# Nanobody design against an ArdC-like protein

The target is the ArdC-like ssDNA-binding domain-containing protein of Aliarcobacter butzleri.

Target sequence: MKTNVERMYLESLENAMGQIKFPEAQAQINKVTGRSYRRLNQLILIAKQRELNSKCNQWVTKEQLEELGLKVKEKEFGTQLFSFKLKDIENSNLKEKVYSYYTVYNLEQLEKINTRKAS

Starting nanobody, numbered sequentially rather than by an antibody scheme: QVQLQESGGGLVQTGGSLRLSCKASGRYPSLILMAWSRQAPGKQREFVASIMYVFDIAYYSGSVKGRFTVSRDNAKETVYLQMNDLKPEDSAVYYCAALVLLDARGRSPFHLYWGRGTQVTVSS

The two are predicted to dock like this:
């Protein structure tokens, strides 16, 4: 029950924030796709960038690390974002949001996978 | 963990004004936004206003837009709600909320903390 009230409140906040444009200079993007994050995910990443004291606004997913030949630096932690899909409710014209979570990293949290040790 | 303390509630006549404050304390690695909500007896808690930590961008529910102003004191981690032209339907317990980023080991990207609330009563 408490999780339902919190979920409804957070969804209301997310919808309200979806109408707010973020300054382009602070817009967070996925480096691989070039797409900007939206709504609450954008705010989460702006806050995380400030926490990292980073000037980089580019992020990659955990899955994209291998594509780029990158690994996470020691003692760095990713940032969890969320996405949702609208899923049809059986025997109804109604839809419901189904949430899932995924992890991203700022480029400054990453280093190249070395084939030679120590540099 | 975030601890929130509201203050500034009280009794006021219709048309009057009040200023609420909420101080955030404790350990919070990434505070994303602070918000105000309210709950009248027998009703669900409803959103009132929010301010994003990084931009001082404010958002208001339709019922308070133009009458209420949310603001933030960066130095003190304090958020304010200036309530003008108060009406009896504004009577409620007003809650401060803080949205804090969790690390990737959590099951959710954030957590919403609530204060204990402060009563606002608007008389005719």
């Amino acid at each position: 029950m408490k999780t339902n009230v919190e979920r409804m409140y957070l969804e209301s906040l997310e919808n309200a924030m979806g109408q707010i444009k973020f300054p382009e200079a602070q817009a967070q993007i996925n480096k691989v796709t070039g797409r900007s994050y939206r709504r609450l995910n954008q705010l989460i990443l702006i806050a995380k960038q400030r926490e990292l004291n980073s000037k980089c606004n580019q992020w990659v997913t955990k899955e994209q690390l291998e594509e780029l030949g990158l690994k996470v630096k020691e003692k760095e932690f990713g940032t969890q974002l969320f996405s949702f899909k609208l899923k049809d409710i059986e025997n109804s014209n109604l839809k419901e949001k189904v949430y899932s979570y995924y992890t991203v990293y700022n480029l400054e949290q990453l280093e190249k996978i070395n084939t030679r040790k120590a540099s | 963990q975030v601890q929130l303390q509201e203050s500034g509630g009280g009794l006021v006549q219709t048309g009057g004004s009040l200023r609420l404050s909420c101080k955030a304390s404790g350990r919070y690695p990434s505070l994303i936004l602070m918000a105000w909500s309210r709950q009248a007896p027998g009703k669900q808690r409803e959103f009132v206003a929010s301010i994003m930590y990084v931009f001082d961008i404010a958002y208001y529910s339709g019922s308070v837009k133009g009458r209420f102003t949310v603001s933030r004191d960066n130095a003190k981690e304090t958020v304010y709600l200036q309530m003008n032209d108060l009406k009896p339907e504004d009577s409620a317990v007003y809650y401060c909320a803080a949205l804090v980023l969790l690390d990737a080991r959590g099951r959710s990207p954030f957590h919403l903390y609530w204060g204990r609330g402060t009563q606002v009563t608007v008389s005719s």

All structures and changes in binding described here are computed, not measured.

## CDR1 and CDR3

Are L33G and S108D together predicted to strengthen or weaken the starting nanobody's binding? Weaken it. Originally, the binder's Leu33 in CDR1 rests against target Leu13, and its Ser108 in CDR3 makes a backbone hydrogen bond to target Gln80. The edited design cannot be placed reliably. Glycine may leave a hydrophobic gap, but neither edit can be blamed alone. The starting sequence remains the template, the best design so far, on which the next edits are made.

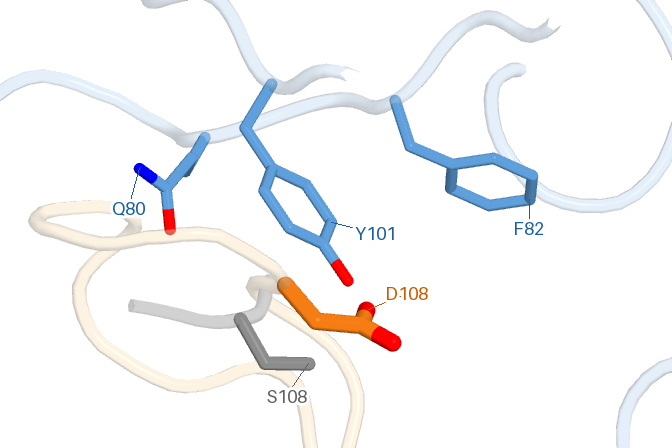
S108D is overlaid on the earlier pose near target Gln80, Phe82 and Tyr101, with the old side chain gray, the new one orange and target residues blue. Throughout, dashed lines are the polar contacts of just the one model drawn; the discussion ignores those that don't recur across predictions.

Where does a design with L99I and L112I stand relative to the template? About level in predicted binding. In CDR3, position 99 gives up target Leu10 and only grazes Tyr9, while position 112 shifts from target Tyr9 to Glu6. Contacts elsewhere come and go, suggesting that these hydrophobic swaps rearrange the interface without improving it. Neither is kept.

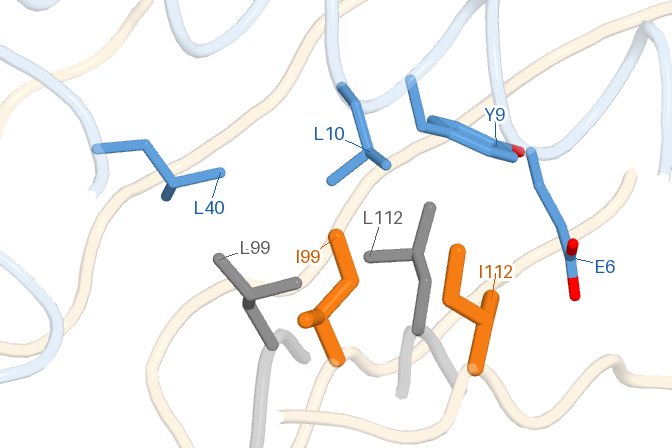
L99I and L112I are shown near target Glu6, Tyr9, Leu10 and Leu40.

Is the S30D design predicted to be a poorer binder than the template? Yes, and its position on the target becomes uncertain. The binder's Ser30 in CDR1 hydrogen-bonds to target Glu51. Aspartate would put a negative charge beside that carboxylate, plausibly trading a hydrogen bond for repulsion. Serine stays.

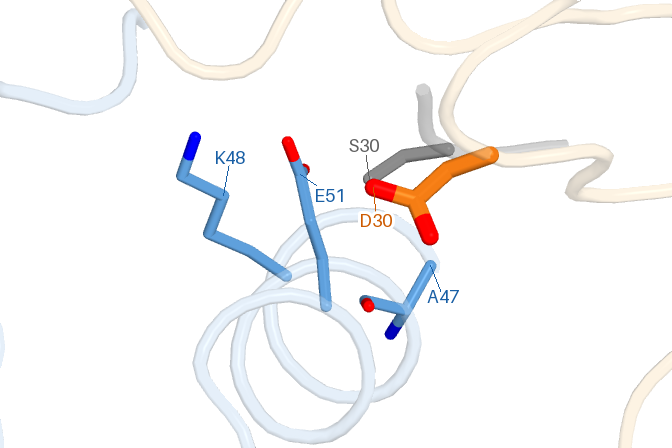
S30D is shown near target Ala47, Lys48 and Glu51.

## CDR1 and CDR2

Is combining S30Y with V54I harmful or helpful to the complex? Harmful, by prediction, with no dependable binding geometry. In the template, Ser30 bonds to target Glu51, while Val54 in CDR2 lies against target Ile46 and Ala47 and makes a backbone hydrogen bond to Arg50. Both replacements are larger and could crowd this helix, though their effects cannot be separated. Both are dropped.

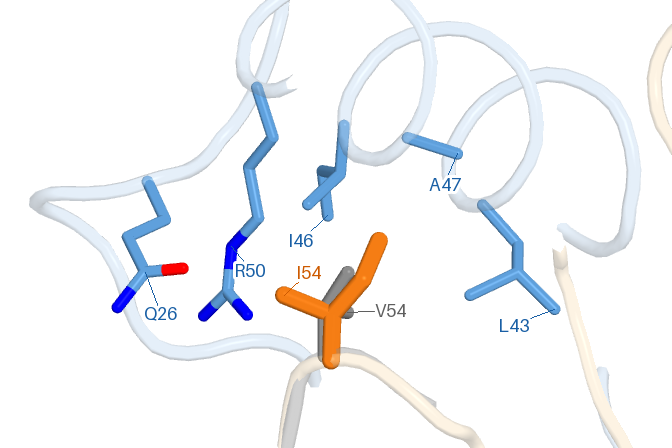
V54I is overlaid on the earlier pose near target Ile46, Ala47 and Arg50.

Are L33I and A35N worth making in CDR1? Not for binding, where little change is expected. Ile33 retains leucine's contact with target Leu13 and also reaches Leu43. Asn35 leans on target Tyr9 and hydrogen-bonds to it, where alanine hardly made contact. However, the binder's framework Phe47 loses target Leu13, which may offset those additions. The template is unchanged.

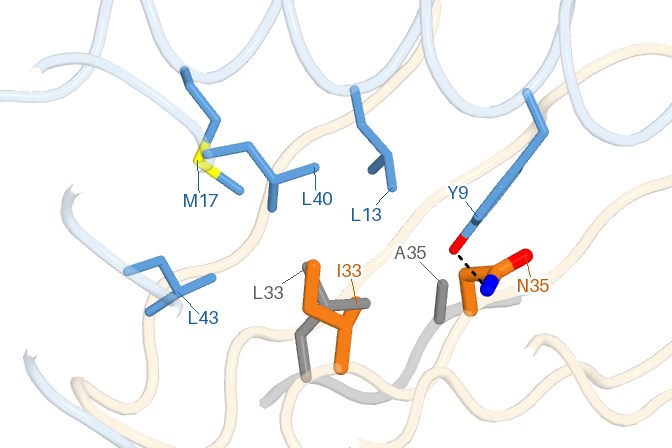
L33I and A35N are shown near target Tyr9, Leu13 and Leu43.

Is I32S predicted to strengthen or weaken binding? Weaken it. The binder's Ile32 in CDR1 covers target Leu43 and Ile44, whereas the serine design yields no trustworthy placement. A small polar side chain probably cannot cover this hydrophobic patch, so isoleucine stays.

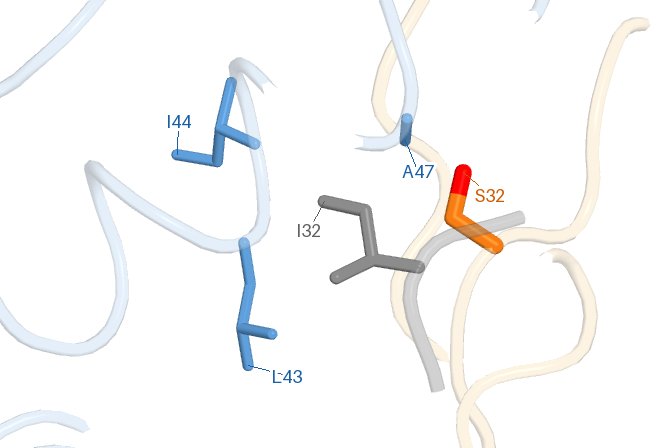
I32S is shown near target Leu43, Ile44 and Ala47.

Where does the Y59F design stand relative to the template? Far ahead in predicted binding. Tyr59 in CDR2 touches target Ala16, while Phe59 spreads across Leu13, Ala16, Met17 and Ile20. Removing the hydroxyl likely lets the ring settle into this nonpolar surface without burying a polar group.

CDR3 changes too: the binder's Ser108 now hydrogen-bonds to target Lys48 and pairs backbone to backbone with Gly78 and Gln80, although its Arg105 loses target Phe77. Y59F enters the template.

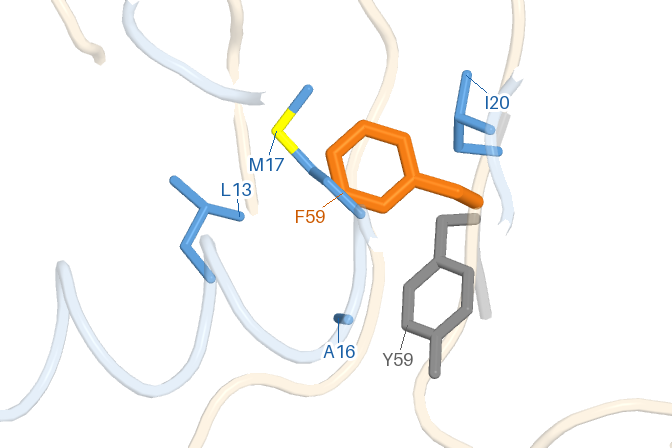
Y59F is shown against target Leu13, Ala16, Met17 and Ile20.

## Around target Lys48 and Gln80

Is a design with S30T and D103Q predicted to bind more poorly than the template? No, it is predicted to bind better. Thr30 preserves the hydrogen bond to target Glu51 and adds contact with Ala47. In CDR3, Asp103 forms a salt bridge with target Lys48 but also sits near the like-charged Glu51. Gln103 gives up that bridge, hydrogen-bonds to Glu51 and touches target Phe77. Relieved repulsion and threonine's extra methyl group may both contribute, and both edits are carried forward.

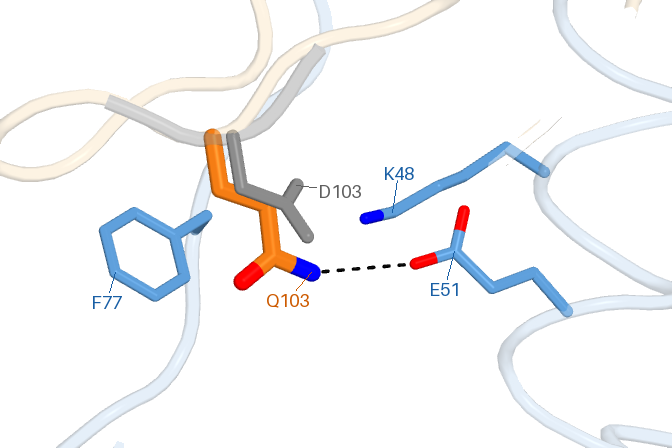
D103Q is shown near target Lys48, Glu51 and Phe77.

Are G106S and R107P in CDR3 harmful or helpful? Very harmful, according to the prediction. Both positions only skim the target, before and after, but their neighbors lose contacts. The binder's Gln103 leaves target Phe77, and its Ser108 loses the hydrogen bonds to target Lys48 and Gly78. Replacing flexible glycine and introducing rigid proline may bend the loop out of register. The pair is discarded.

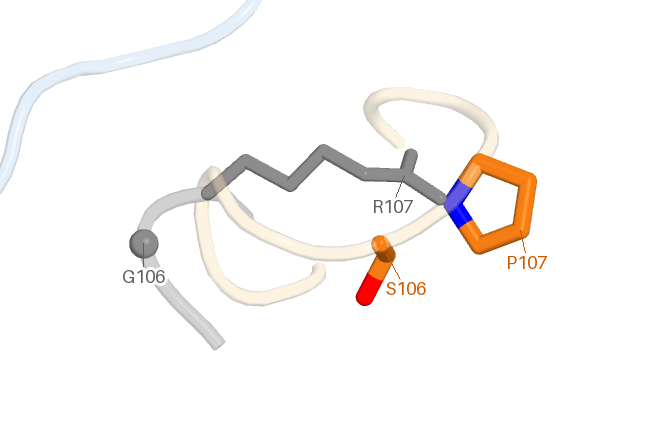
G106S and R107P are shown with the old binder overlaid on the new pose and no target residue close enough to draw.

Is L99Q worth making? Probably not: predicted binding falls sharply, and the model cannot settle on a placement. In this template, the binder's Leu99 contacts target Leu40. Since isoleucine was tolerated here alongside L112I, the likely problem is a polar amide in a hydrophobic setting. Leucine stays.

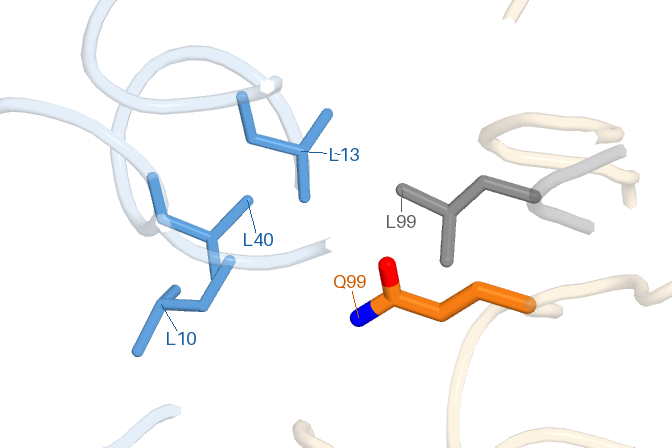
L99Q is shown near target Leu10, Leu13 and Leu40.

## CDR2 and the tip of CDR3

Is V54P predicted to strengthen or weaken binding? Weaken it. Pro54 touches target Arg50 but loses valine's backbone hydrogen bond to it, along with the contacts to target Ile46 and Ala47. The binder's Phe110 also loses target Leu10. Proline restricts the backbone and may distort the CDR2 turn, so valine is retained.

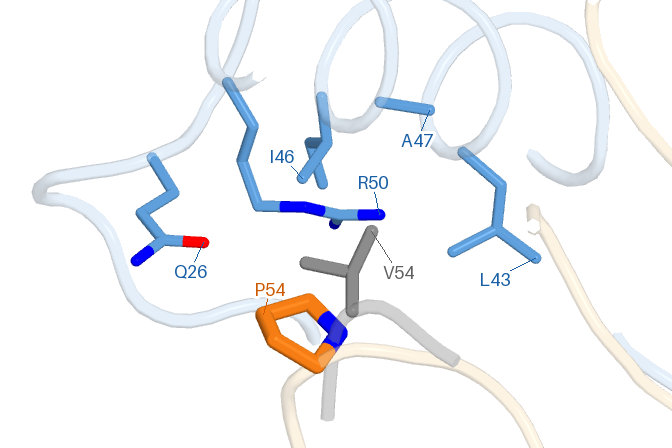
V54P is shown near target Ile46, Ala47 and Arg50.

Where does a design with P109V and F110P stand relative to the template? Ahead in predicted binding. In CDR3, Val109 sits against target Gln80, which Pro109 only brushed. Pro110 keeps phenylalanine's contacts with target Ile44, Gln80 and Phe82 while giving up Lys2, Leu10, Leu81 and Tyr101.

Nearby, the binder's Arg107 gains a hydrogen bond to target Thr103, and its Ser108 gains contact with target Thr79. Shifting the proline along may shape the loop better for this strand, despite the smaller footprint at position 110. The edits join the template as a pair.

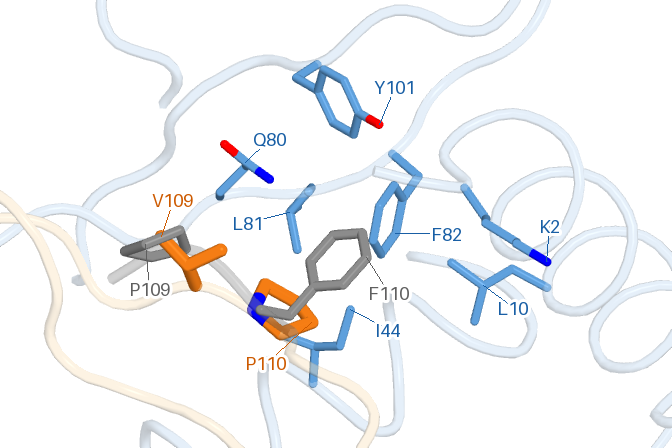
P109V and F110P are shown near target Leu10, Ile44, Gln80, Phe82 and Tyr101.

## The CDR1 backbone and CDR3 charges

Is the L33P design predicted to be a poorer binder than the template? Yes, much poorer. Proline still touches target Leu13, as leucine does, so that contact does not explain the drop. Around it, the binder's Thr30, Ser37 and Phe47 lose target Ala47, Tyr9 and Leu13 respectively, though other contacts form. Proline may disturb the backbone where CDR1 meets the framework. Leucine stays.

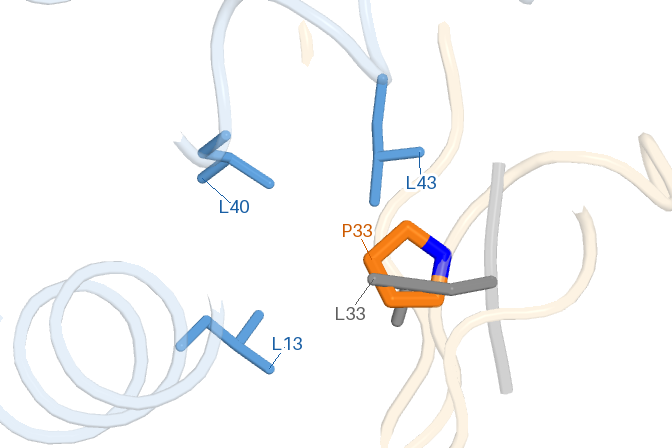
L33P is shown near target Leu13, Leu40 and Leu43.

Is H111R harmful or helpful? Neither; the prediction is roughly neutral. At this CDR3 position, neither histidine nor arginine makes a lasting contact with the target, so the added charge apparently has no partner. The edit is not adopted.

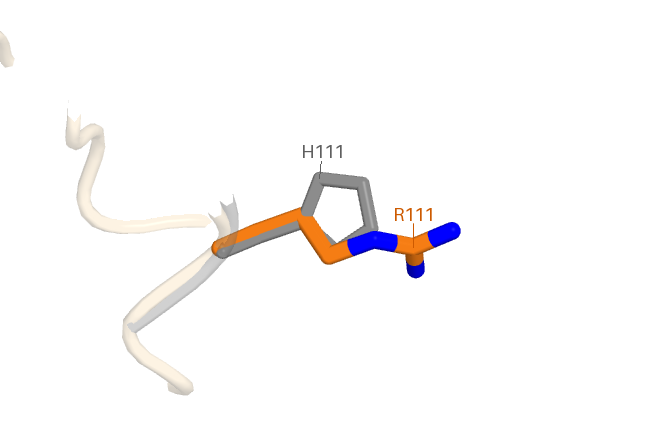
H111R is shown with no target residue close enough to draw.

Are R107L and S108D worth making? Not for binding, which is expected to stay about the same. Leu107 replaces arginine's hydrogen bond to target Thr103 with nonpolar contacts to Thr103 and Gly78. Asp108 preserves the backbone pairing with target Gly78 and Gln80 and forms a salt bridge with Lys48, but lies near Glu51. Attraction and repulsion may cancel. Aspartate is thus tolerated in this setting, another reason not to blame it alone for the L33G and S108D result. Neither edit is kept.

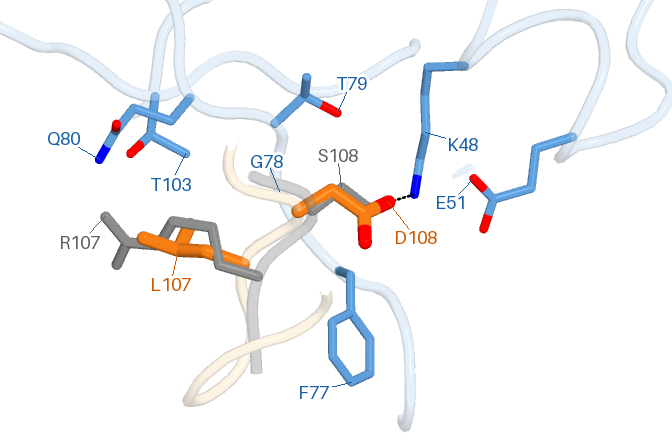
R107L and S108D are shown near target Lys48, Glu51, Gly78, Gln80 and Thr103.

## What the target favors

The best design overall carries S30T, Y59F, D103Q, P109V and F110P. It is predicted to bind far better than the starting nanobody, with a confidently modelled interface.

Final sequence: QVQLQESGGGLVQTGGSLRLSCKASGRYPTLILMAWSRQAPGKQREFVASIMYVFDIAFYSGSVKGRFTVSRDNAKETVYLQMNDLKPEDSAVYYCAALVLLQARGRSVPHLYWGRGTQVTVSS

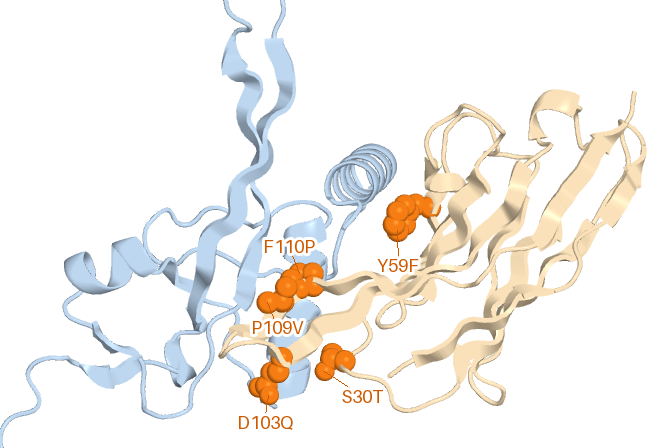
The final complex shows the target in pale blue, the binder in pale orange and the side chains changed from the start as orange spheres.

The predictions favor hydrophobic coverage of the target's helices. Binder position 59 stands out, preferring phenylalanine to tyrosine against target Leu13, Ala16, Met17 and Ile20. Positions 32, 33 and 99 suit leucine or isoleucine, and valine is the best option tried at 54. In the final model, the binder's Phe47, Met52 and Phe55 extend this coverage, while its Ser37, Leu112 and Trp114 meet target Tyr9.

Near target Glu51, the predictions favor neutral hydrogen-bonding side chains, with Thr30 and Gln103 succeeding together. Along target Gly78 to Phe82, they favor a CDR3 that pairs through the backbone at position 108, followed by Val109 and Pro110.

They argue against aspartate at binder position 30, the polar replacements tried at 32 and 99, proline at 33 or 54, and Ser106 combined with Pro107. They also give little reason to pursue a salt bridge to target Lys48 when it brings a negative charge close to Glu51.